The target is Peptidase C1A papain C-terminal domain-containing protein, from Ixodidae.

Target sequence: MKFQDGQCKFKKEDIGATVTGYVRVRQYSEADLKKAVATVGPVSVAIDASRKSFQFYKEGVYDEKECSSTRLDHGVLAVGYGVRNETKYWLVKNSWGEGWGDKGYIYMSRDKNNQCGIATDATYPLV

Starting antibody Fv, numbered sequentially along each chain: VH: DVQLQESGPSLVKPSQTLSLTCSVTGDSMKFYSLSWIRKFPGNRLEYMGYVFFFGSTNYNPSLKSRISITRDTSKNQYYLDLNSVTTEDTATYYCANLPYGYWGQGTLVTVSA VL: DIVLTQSPATLSVTPGNSVSLSCRASQSIRKNLHWYQQKSHESPRLLIKYADELASGIPSRFRGRGRGTRFRLSINSVETEDFGMYFCQQDKGRGFTFGGGTKLEIK

Here is the predicted structure of the unmutated complex.
């Protein structure tokens, strides 16, 4: 499984703009991740996506108590947050196409002890 | 396939800084974390720390005052610095990607006057 | 710190027989327990991840089980290539730890 975001987002001949750096969200802080998502939009995150429940996710708020907050193996985008049926979530865009999950997205538990490491190594670019 | 290779000095004097490099070659897939682990005489393994893909780190608390793990993404290299070494730091040092089970071959570092 | 205690320290077995190795955690780590094999002059090799999932390329004679604080690694019909050191490792918290190891040797 691969992380899709990186420094080489732009074709030079197409737009001429470059990324000038990156901002790291305070490690392990879902509160600061929420502020970042609210302020800048999509934030690159790394998660533990190794559980079968992630791979076969279809709908609902993903709550996997067996994933690790430090054994990260997959890069995704945290693009939003909210509450569904009194359960806080992160809206996460995966890179496995629209056929996976909820039209290519997964709702992941939020404020449940940094579940699956969503706030362990989060960053966004400075443009 | 992916290969990891540790390099650096095999002998370091007490009080000096041990500096090692892990070079990652092969498949262009990026690791989301890189760990340093060491094996002492007597076969005890110790986790030293991680550096994550975006640069955040996680260190073993017993080493936190002496350890630095960094990376250079342009060279696909990872670095371990361990300050103020003593003879008790004599060990075989490994770099590893634990989620996928890739380990370097290990490098023995002896700390001796 | 989460302490992992492996037992026995040494286990002698005749090839063809089956063995079971134990790993006990000082507090619940749910299923965040992984098993490694290390033969002489080799790097550690991942055998089992998340207590009971066989790693890629590992023979089916290896099997893990457990959750919480008690974990076991079983090897059915031990083969001569299986002798060596076996370590458990946890990553539930921030500070990863390894067990002290079990040496599997020929009887």
């Amino acid at each position: 499984m691969k992380f899709q975001d990186g420094q080489c987002k732009f074709k030079k001949e197409d737009i001429g703009a470059t990324v000038t750096g990156y901002v790291r969200v305070r490690q392990y802080s879902e509160a600061d991740l929420k502020k970042a998502v609210a302020t800048v939009g999509p934030v690159s995150v790394a998660i533990d996506a190794s559980r079968k429940s992630f791979q076969f996710y279809k709908e609902g708020v993903y709550d996997e108590k067996e994933c690790s907050s430090t054994r990260l193996d997959h890069g995704v985008l945290a693009v939003g947050y909210g509450v569904r049926n009194e359960t806080k979530y992160w809206l996460v865009k995966n890179s496995w196409g629209e056929g996976w999950g909820d039209k290519g997205y997964i709702y992941m538990s939020r404020d449940k002890n940094n579940q699956c490491g969503i706030a362990t190594d989060a960053t966004y670019p400075l443009v | 396939d992916v290969q990891l290779q540790e390099s650096g000095p095999s002998l370091v004097k007490p009080s000096q800084t041990l500096s090692l490099t892990c070079s990652v070659t092969g498949d262009s897939m990026k690791f989301y974390s890189l760990s340093w682990i060491r094996k002492f005489p007597g076969n005890r393994l110790e986790y030293m720390g991680y550096v994550f893909f975006f640069g955040s780190t996680n260190y073993n608390p017993s080493l936190k005052s002496r350890i630095s793990i960094t990376r250079d993404t342009s060279k696909n290299q990872y670095y371990l610095d361990l300050n103020s070494v003593t003879t008790e730091d004599t060990a075989t040092y490994y770099c590893a990607n634990l989620p996928y089970g890739y380990w370097g071959q290990g490098t023995l570092v002896t700390v001796s006057a | 710190d989460i302490v992992l205690t492996q037992s026995p320290a040494t286990l002698s077995v005749t090839p063809g027989n089956s063995v079971s190795l134990s790993c006990r955690a000082s507090q619940s780590i749910r299923k965040n327990l992984h098993w490694y094999q290390q033969k002489s002059h080799e790097s550690p090799r991942l055998l089992i991840k998340y207590a009971d999932e066989l790693a890629s390329g590992i023979p089916s004679r290896f099997r893990g089980r457990g959750r919480g604080t008690r974990f076991r690694l079983s090897i059915n019909s031990v083969e001569t290539e299986d002798f060596g050191m076996y370590f458990c490792q946890q990553d539930k918290g921030r500070g990863f730890t390894f067990g002290g190891g079990t040496k599997l040797e020929i009887k």

Every structure here is computed, and every verdict on binding is a prediction drawn from those structures rather than a measurement.

Problem: Does heavy-chain G55K/T57H/L98R help or harm the starting design's predicted binding?

Solution: It harms it greatly, and the starting design remains the current lead. There, heavy-chain G55 grazes target R24 and D121, while the backbones of heavy-chain T57 and L98 hydrogen-bond to target Q27 and R71, respectively. The variant cannot be placed reliably. New positive charges near target arginines may be unwelcome, but no single mutation can be blamed.

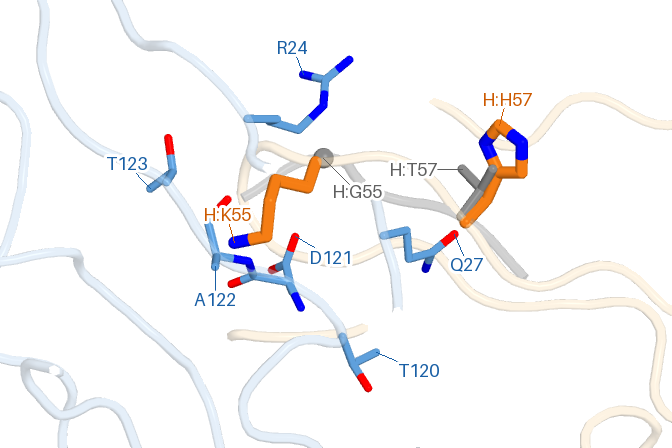
Heavy-chain G55K/T57H laid onto the earlier pose near target R24, Q27 and D121, with old side chains gray, new ones orange and target residues blue. Only one of the repeated predictions is pictured each time, with dashes for its possible hydrogen bonds; only those that persist from model to model count as bonds in the text.

Problem: Is the variant with heavy-chain F54L and light-chain N32L expected to be a better binder than the current lead?

Solution: Yes, it is the better predicted binder and becomes the current lead. In CDR-H2, leucine keeps phenylalanine's contacts with target S44 and D121, trades T123 for V45, and adds a backbone hydrogen bond to R24. In CDR-L1, N32 only brushed target E66 and C67, whereas L32 rests against S68. Nearby, light-chain R30 gains hydrogen bonds to the backbone of target K65 and C67, although heavy-chain F53 and T57 lose backbone bonds. Either leucine may supply the better fit.

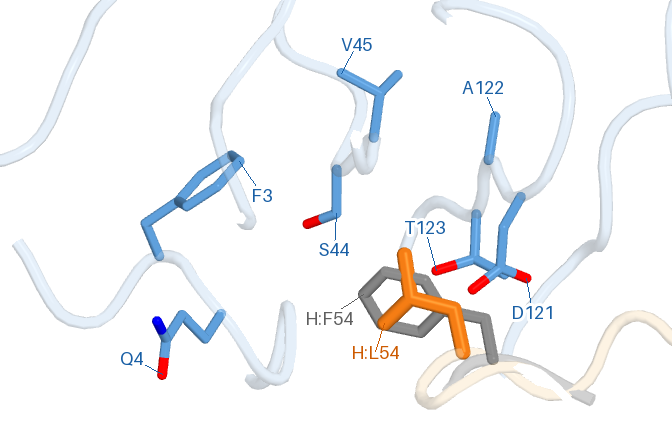
Heavy-chain F54L with target S44, V45, D121 and T123.

Problem: Would heavy-chain Y32R with light-chain L32P be preferred over the current lead for engaging the target?

Solution: No, the current lead is predicted to bind better. Heavy-chain Y32 lies against target Q4, D73, H74 and G75 and hydrogen-bonds to the G75 backbone; arginine finds no lasting contact. Light-chain P32 still meets target S68 and adds E66, but light-chain R30 loses its bond to target K65. The cost could come from the missing ring or from proline constraining CDR-L1.

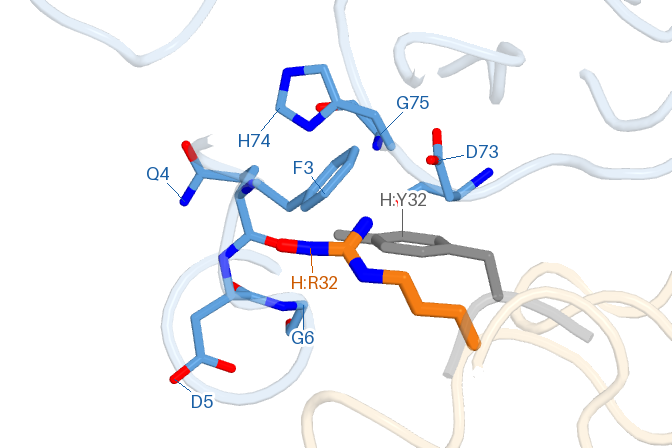
Heavy-chain Y32R with target Q4, D73, H74 and G75.

Problem: Does heavy-chain F31K/F53I help or harm predicted binding?

Solution: It helps, and this variant becomes the current lead. Heavy-chain F53 only skimmed target D121, whereas I53 settles against target A46, D73 and H74 and restores the backbone hydrogen bond to D121. Heavy-chain Y32 gives up its hold on target D73, H74 and G75, so that hold appears dispensable here. Heavy-chain position 31 makes no stable contact before or after. This points to the branched, nonpolar isoleucine, though the mutations are not tested apart.

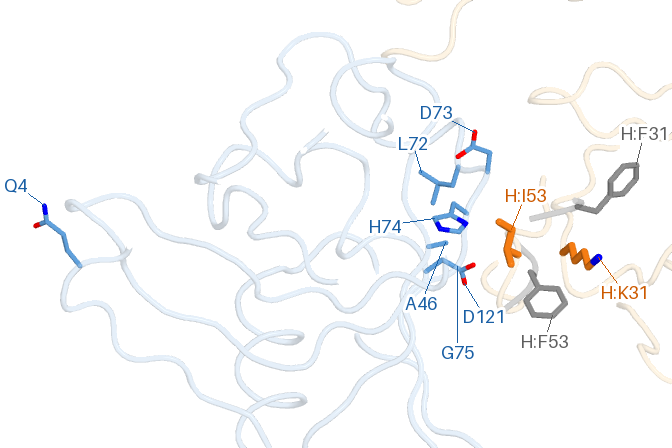
Heavy-chain F31K/F53I with target A46, D73, H74 and D121.

Problem: Should we expect light-chain K49W/D91T to make a better binder than the current lead?

Solution: No, it is a far poorer predicted binder. Light-chain D91, in CDR-L3, forms a salt bridge with target R71 and a backbone hydrogen bond to T70; framework K49 just reaches that same arginine. The variant has no dependable modelled pose. Threonine cannot replace the negative charge, and tryptophan may crowd the site.

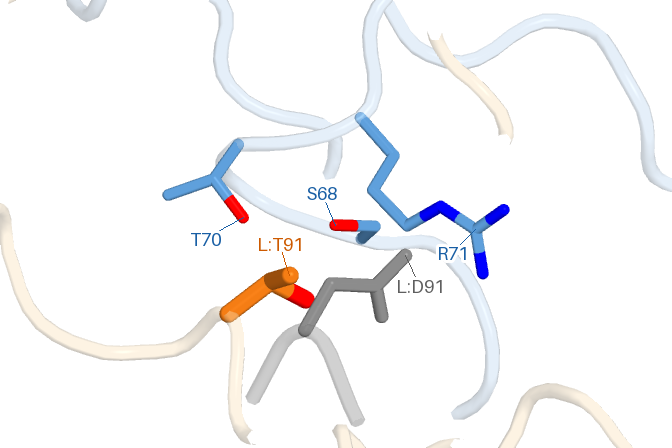
Light-chain D91T with target S68, T70 and R71.

Problem: Would heavy-chain S33W/T57S be favored over the current lead?

Solution: No, the current lead binds better in the prediction. Heavy-chain S33 hardly meets target L72, while tryptophan reaches A46, L72 and D73 and hydrogen-bonds to D121. Heavy-chain position 57 stays at the fringe of target Q27, and heavy-chain N58 gains a hydrogen bond to target Y28. The richer contacts do not explain the setback.

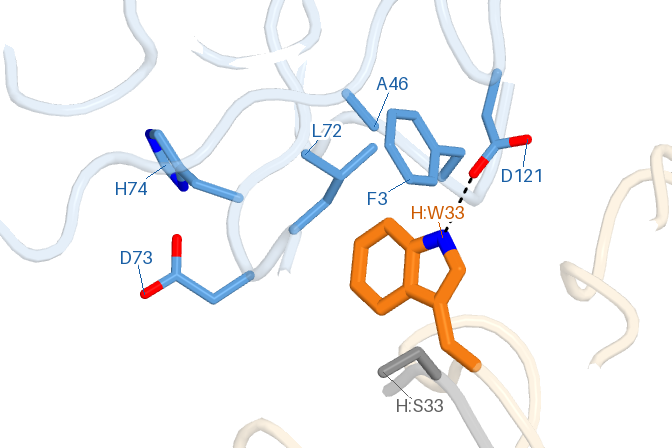
Heavy-chain S33W with target A46, L72, D73 and D121.

Problem: Is heavy-chain Y50H/I53V/L98S predicted to help or harm binding?

Solution: It is predicted to do great harm. Heavy-chain V53, a carbon smaller than isoleucine, keeps the backbone bond to target D121 but no longer nestles against A46, D73 and H74. In CDR-H3, S98 loses leucine's backbone bond to target R71. Heavy-chain position 50 is marginal near target T70 with either ring. The losses at heavy-chain 53 and 98 are the likeliest causes.

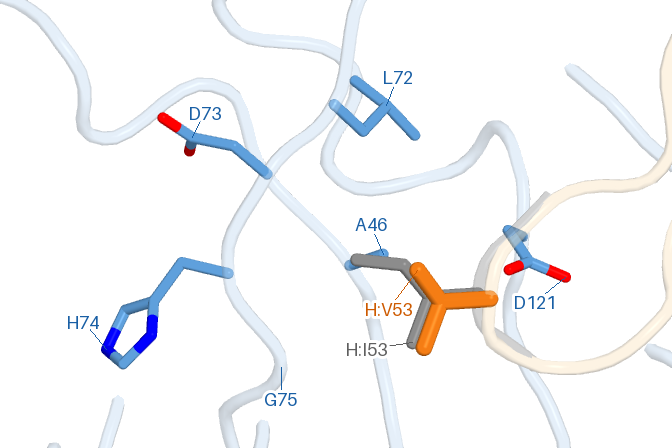
Heavy-chain I53V with target A46, D73, H74 and D121.

Problem: Is the variant with heavy-chain L54Q and light-chain D91W a better predicted binder than the current lead?

Solution: No, it is expected to be much poorer. Heavy-chain Q54 retains the backbone bonds to target R24 and D121, but its polar side chain abandons S44 and V45. Light-chain W91 lies against target T70 and R71 and makes backbone bonds to S68 and T70, yet the salt bridge is gone. Extra surface apparently cannot make up for the lost charge pairing and nonpolar fit.

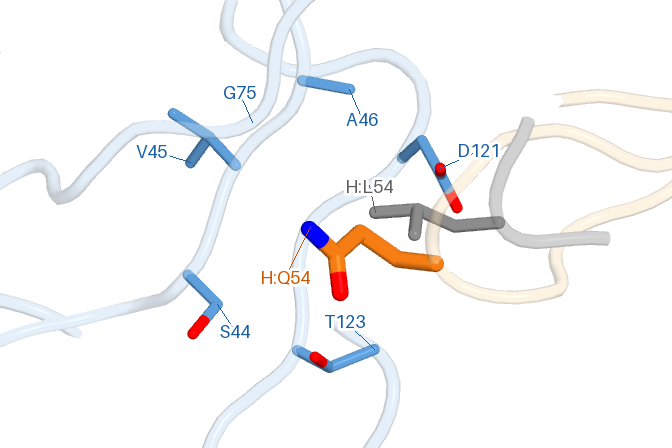
Heavy-chain L54Q with target S44, V45 and D121.

Problem: Would light-chain Y50L/G93F be preferred over the current lead for engaging the target?

Solution: No, the current lead is predicted to bind far better. Light-chain Y50, in CDR-L2, hydrogen-bonds to target D48 and S50 and leans on R51 and R71. Leucine, with neither ring nor hydroxyl, keeps only R51. Heavy-chain L98 also loses its bond to target R71, though heavy-chain P99 gains one. Light-chain F93 grazes target T70 just as glycine did, making the missing tyrosine the stronger suspect.

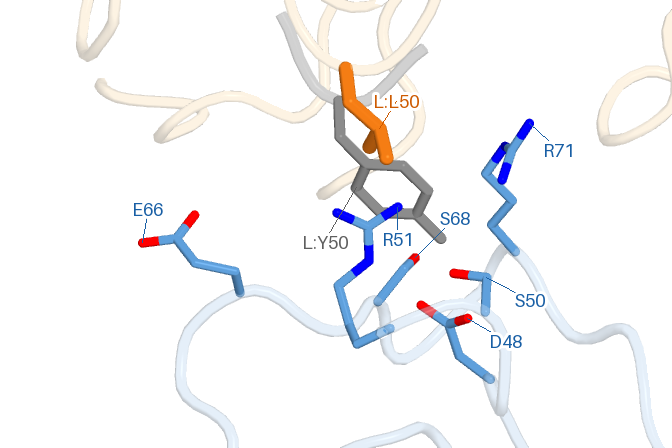
Light-chain Y50L with target D48, S50, R51 and R71.

Problem: Does light-chain R94L/G95P/F96I help or harm modelled binding?

Solution: It helps, and this variant becomes the current lead. Light-chain L94 keeps arginine's contact with target Y28 and also covers T70, which light-chain position 96 releases on becoming isoleucine. Heavy-chain T57 regains its backbone bond to target Q27. Leucine plausibly suits the aromatic ring and threonine methyl group, and light-chain P95, without a steady contact itself, may stiffen CDR-L3. The credit belongs to the set.

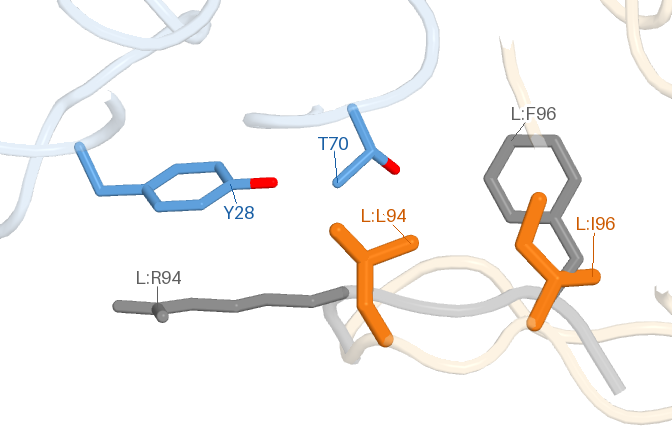
Light-chain R94L/F96I with target Y28 and T70.

Problem: Is heavy-chain F52S/I53T/L98E expected to give a better binder than the current lead?

Solution: No, the predicted binder is far poorer. Heavy-chain F52 spans target T70, L72, T120 and D121, with heavy-chain I53 beside it on target A46, D73 and H74. Small polar residues remove much of that nonpolar surface, while glutamate replaces the leucine whose backbone holds target R71. No trustworthy pose emerges, so we cannot inspect the new contacts.

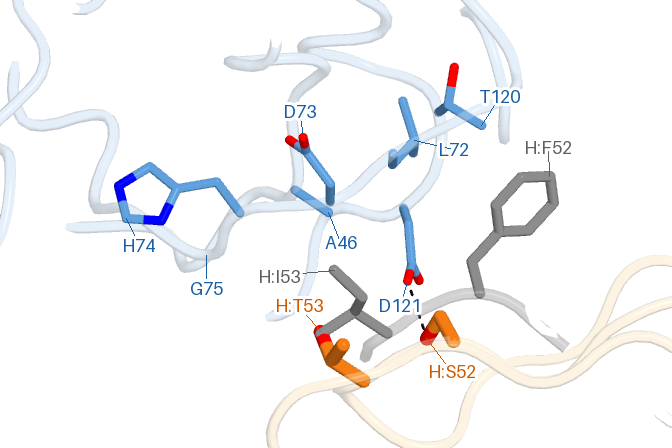
Heavy-chain F52S/I53T with target A46, L72, H74, T120 and D121.

Problem: Would heavy-chain I53Y with light-chain Y50L be favored over the current lead?

Solution: No, the current lead wins by a wide predicted margin. Heavy-chain Y53 preserves isoleucine's contacts and adds target G75. Light-chain L50 again forfeits target D48, S50 and R71, and heavy-chain L98 again loses its bond to target R71. The repeated pattern implicates the light-chain mutation and leaves the worth of heavy-chain Y53 unsettled.

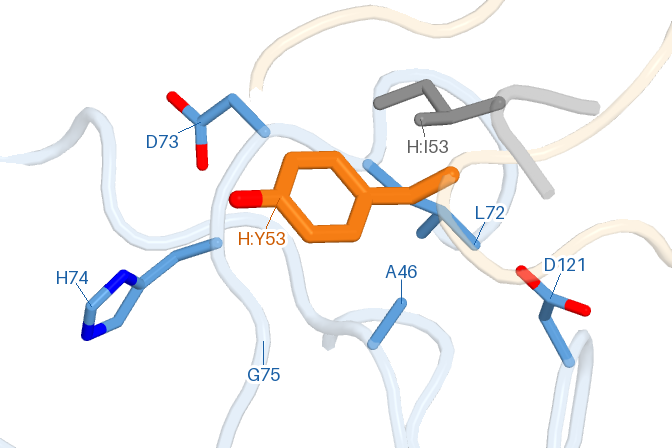
Heavy-chain I53Y with target A46, D73, H74 and G75.

Problem: Does heavy-chain L98F with light-chain R30K/Y50F help or harm predicted binding?

Solution: It harms it severely. Light-chain F50 keeps a ring but, like leucine, holds only target R51, suggesting that tyrosine's hydroxyl matters. Light-chain K30 keeps a positive charge but loses arginine's hydrogen bonds to the backbone of target K65 and C67. Heavy-chain F98 retains the backbone bond to target R71, while heavy-chain Y100 slips off target D73. Even conservative mutations can break specific contacts.

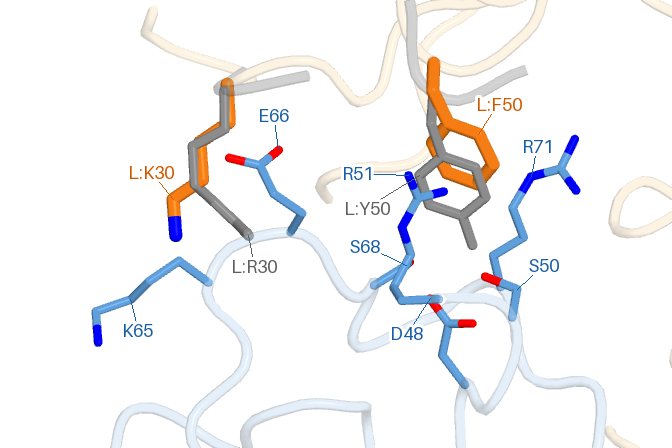
Light-chain R30K/Y50F with target D48, S50, R51, K65 and R71.

Problem: Is the heavy-chain Y50H/L54E variant a better predicted binder than the current lead?

Solution: No, it is much poorer, and the model cannot settle on a pose. Glutamate would put a negative charge beside target D121, where leucine fits against S44 and V45. Heavy-chain Y50 only brushes target T70 and R71, but both variants with histidine there fare badly, so it may contribute too.

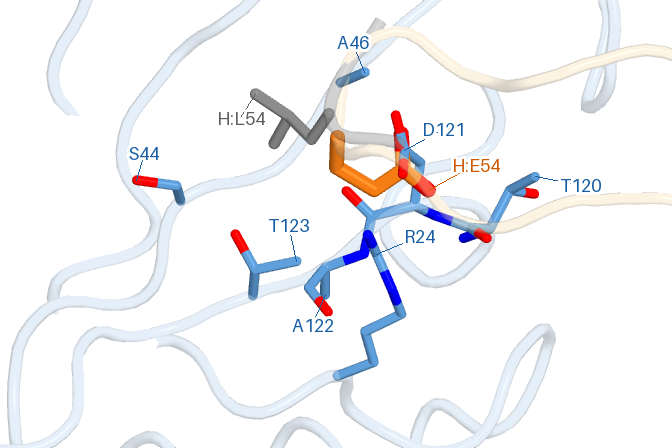
Heavy-chain L54E laid onto the earlier pose near target R24, S44 and D121.

The best design overall carries heavy-chain F31K/F53I/F54L and light-chain N32L/R94L/G95P/F96I. It has a confidently modelled interface and is predicted to bind far better than the starting design.

Final sequence: VH: DVQLQESGPSLVKPSQTLSLTCSVTGDSMKKYSLSWIRKFPGNRLEYMGYVFILGSTNYNPSLKSRISITRDTSKNQYYLDLNSVTTEDTATYYCANLPYGYWGQGTLVTVSA VL: DIVLTQSPATLSVTPGNSVSLSCRASQSIRKLLHWYQQKSHESPRLLIKYADELASGIPSRFRGRGRGTRFRLSINSVETEDFGMYFCQQDKGLPITFGGGTKLEIK

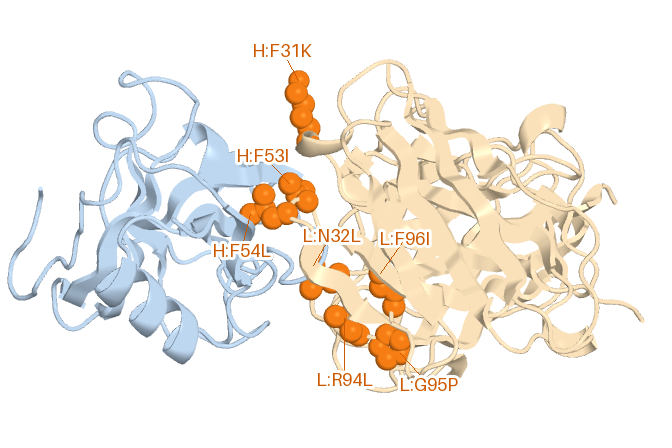
The whole final complex, with the target pale blue, the binder pale orange and side chains that differ from the start as orange spheres.

For this target, the predictions favor a nonpolar CDR-H2: heavy-chain F52 on target L72, I53 on target A46 and H74, and L54 on target S44 and V45. Backbone hydrogen bonds and the hydroxyl of heavy-chain S56 secure target D121. They also favor surrounding target R71 with the negative charge of light-chain D91, the polar ring of light-chain H34 and the backbone of heavy-chain L98.

Around that center, the favored design has the hydroxyl of light-chain Y50 at target D48 and S50, and light-chain R30 on the backbone of target K65 and C67. Light-chain E53 and R67 pair with the opposite charges of target R51 and E66, and leucines at light-chain 32 and 94 meet target S68 and Y28.

With the caution that every mutation comes in company, the predictions argue against small or polar replacements at heavy-chain 52 to 54, replacing heavy-chain L98, neutralizing light-chain D91, removing the light-chain Y50 hydroxyl, and adding bulk merely to gain contacts.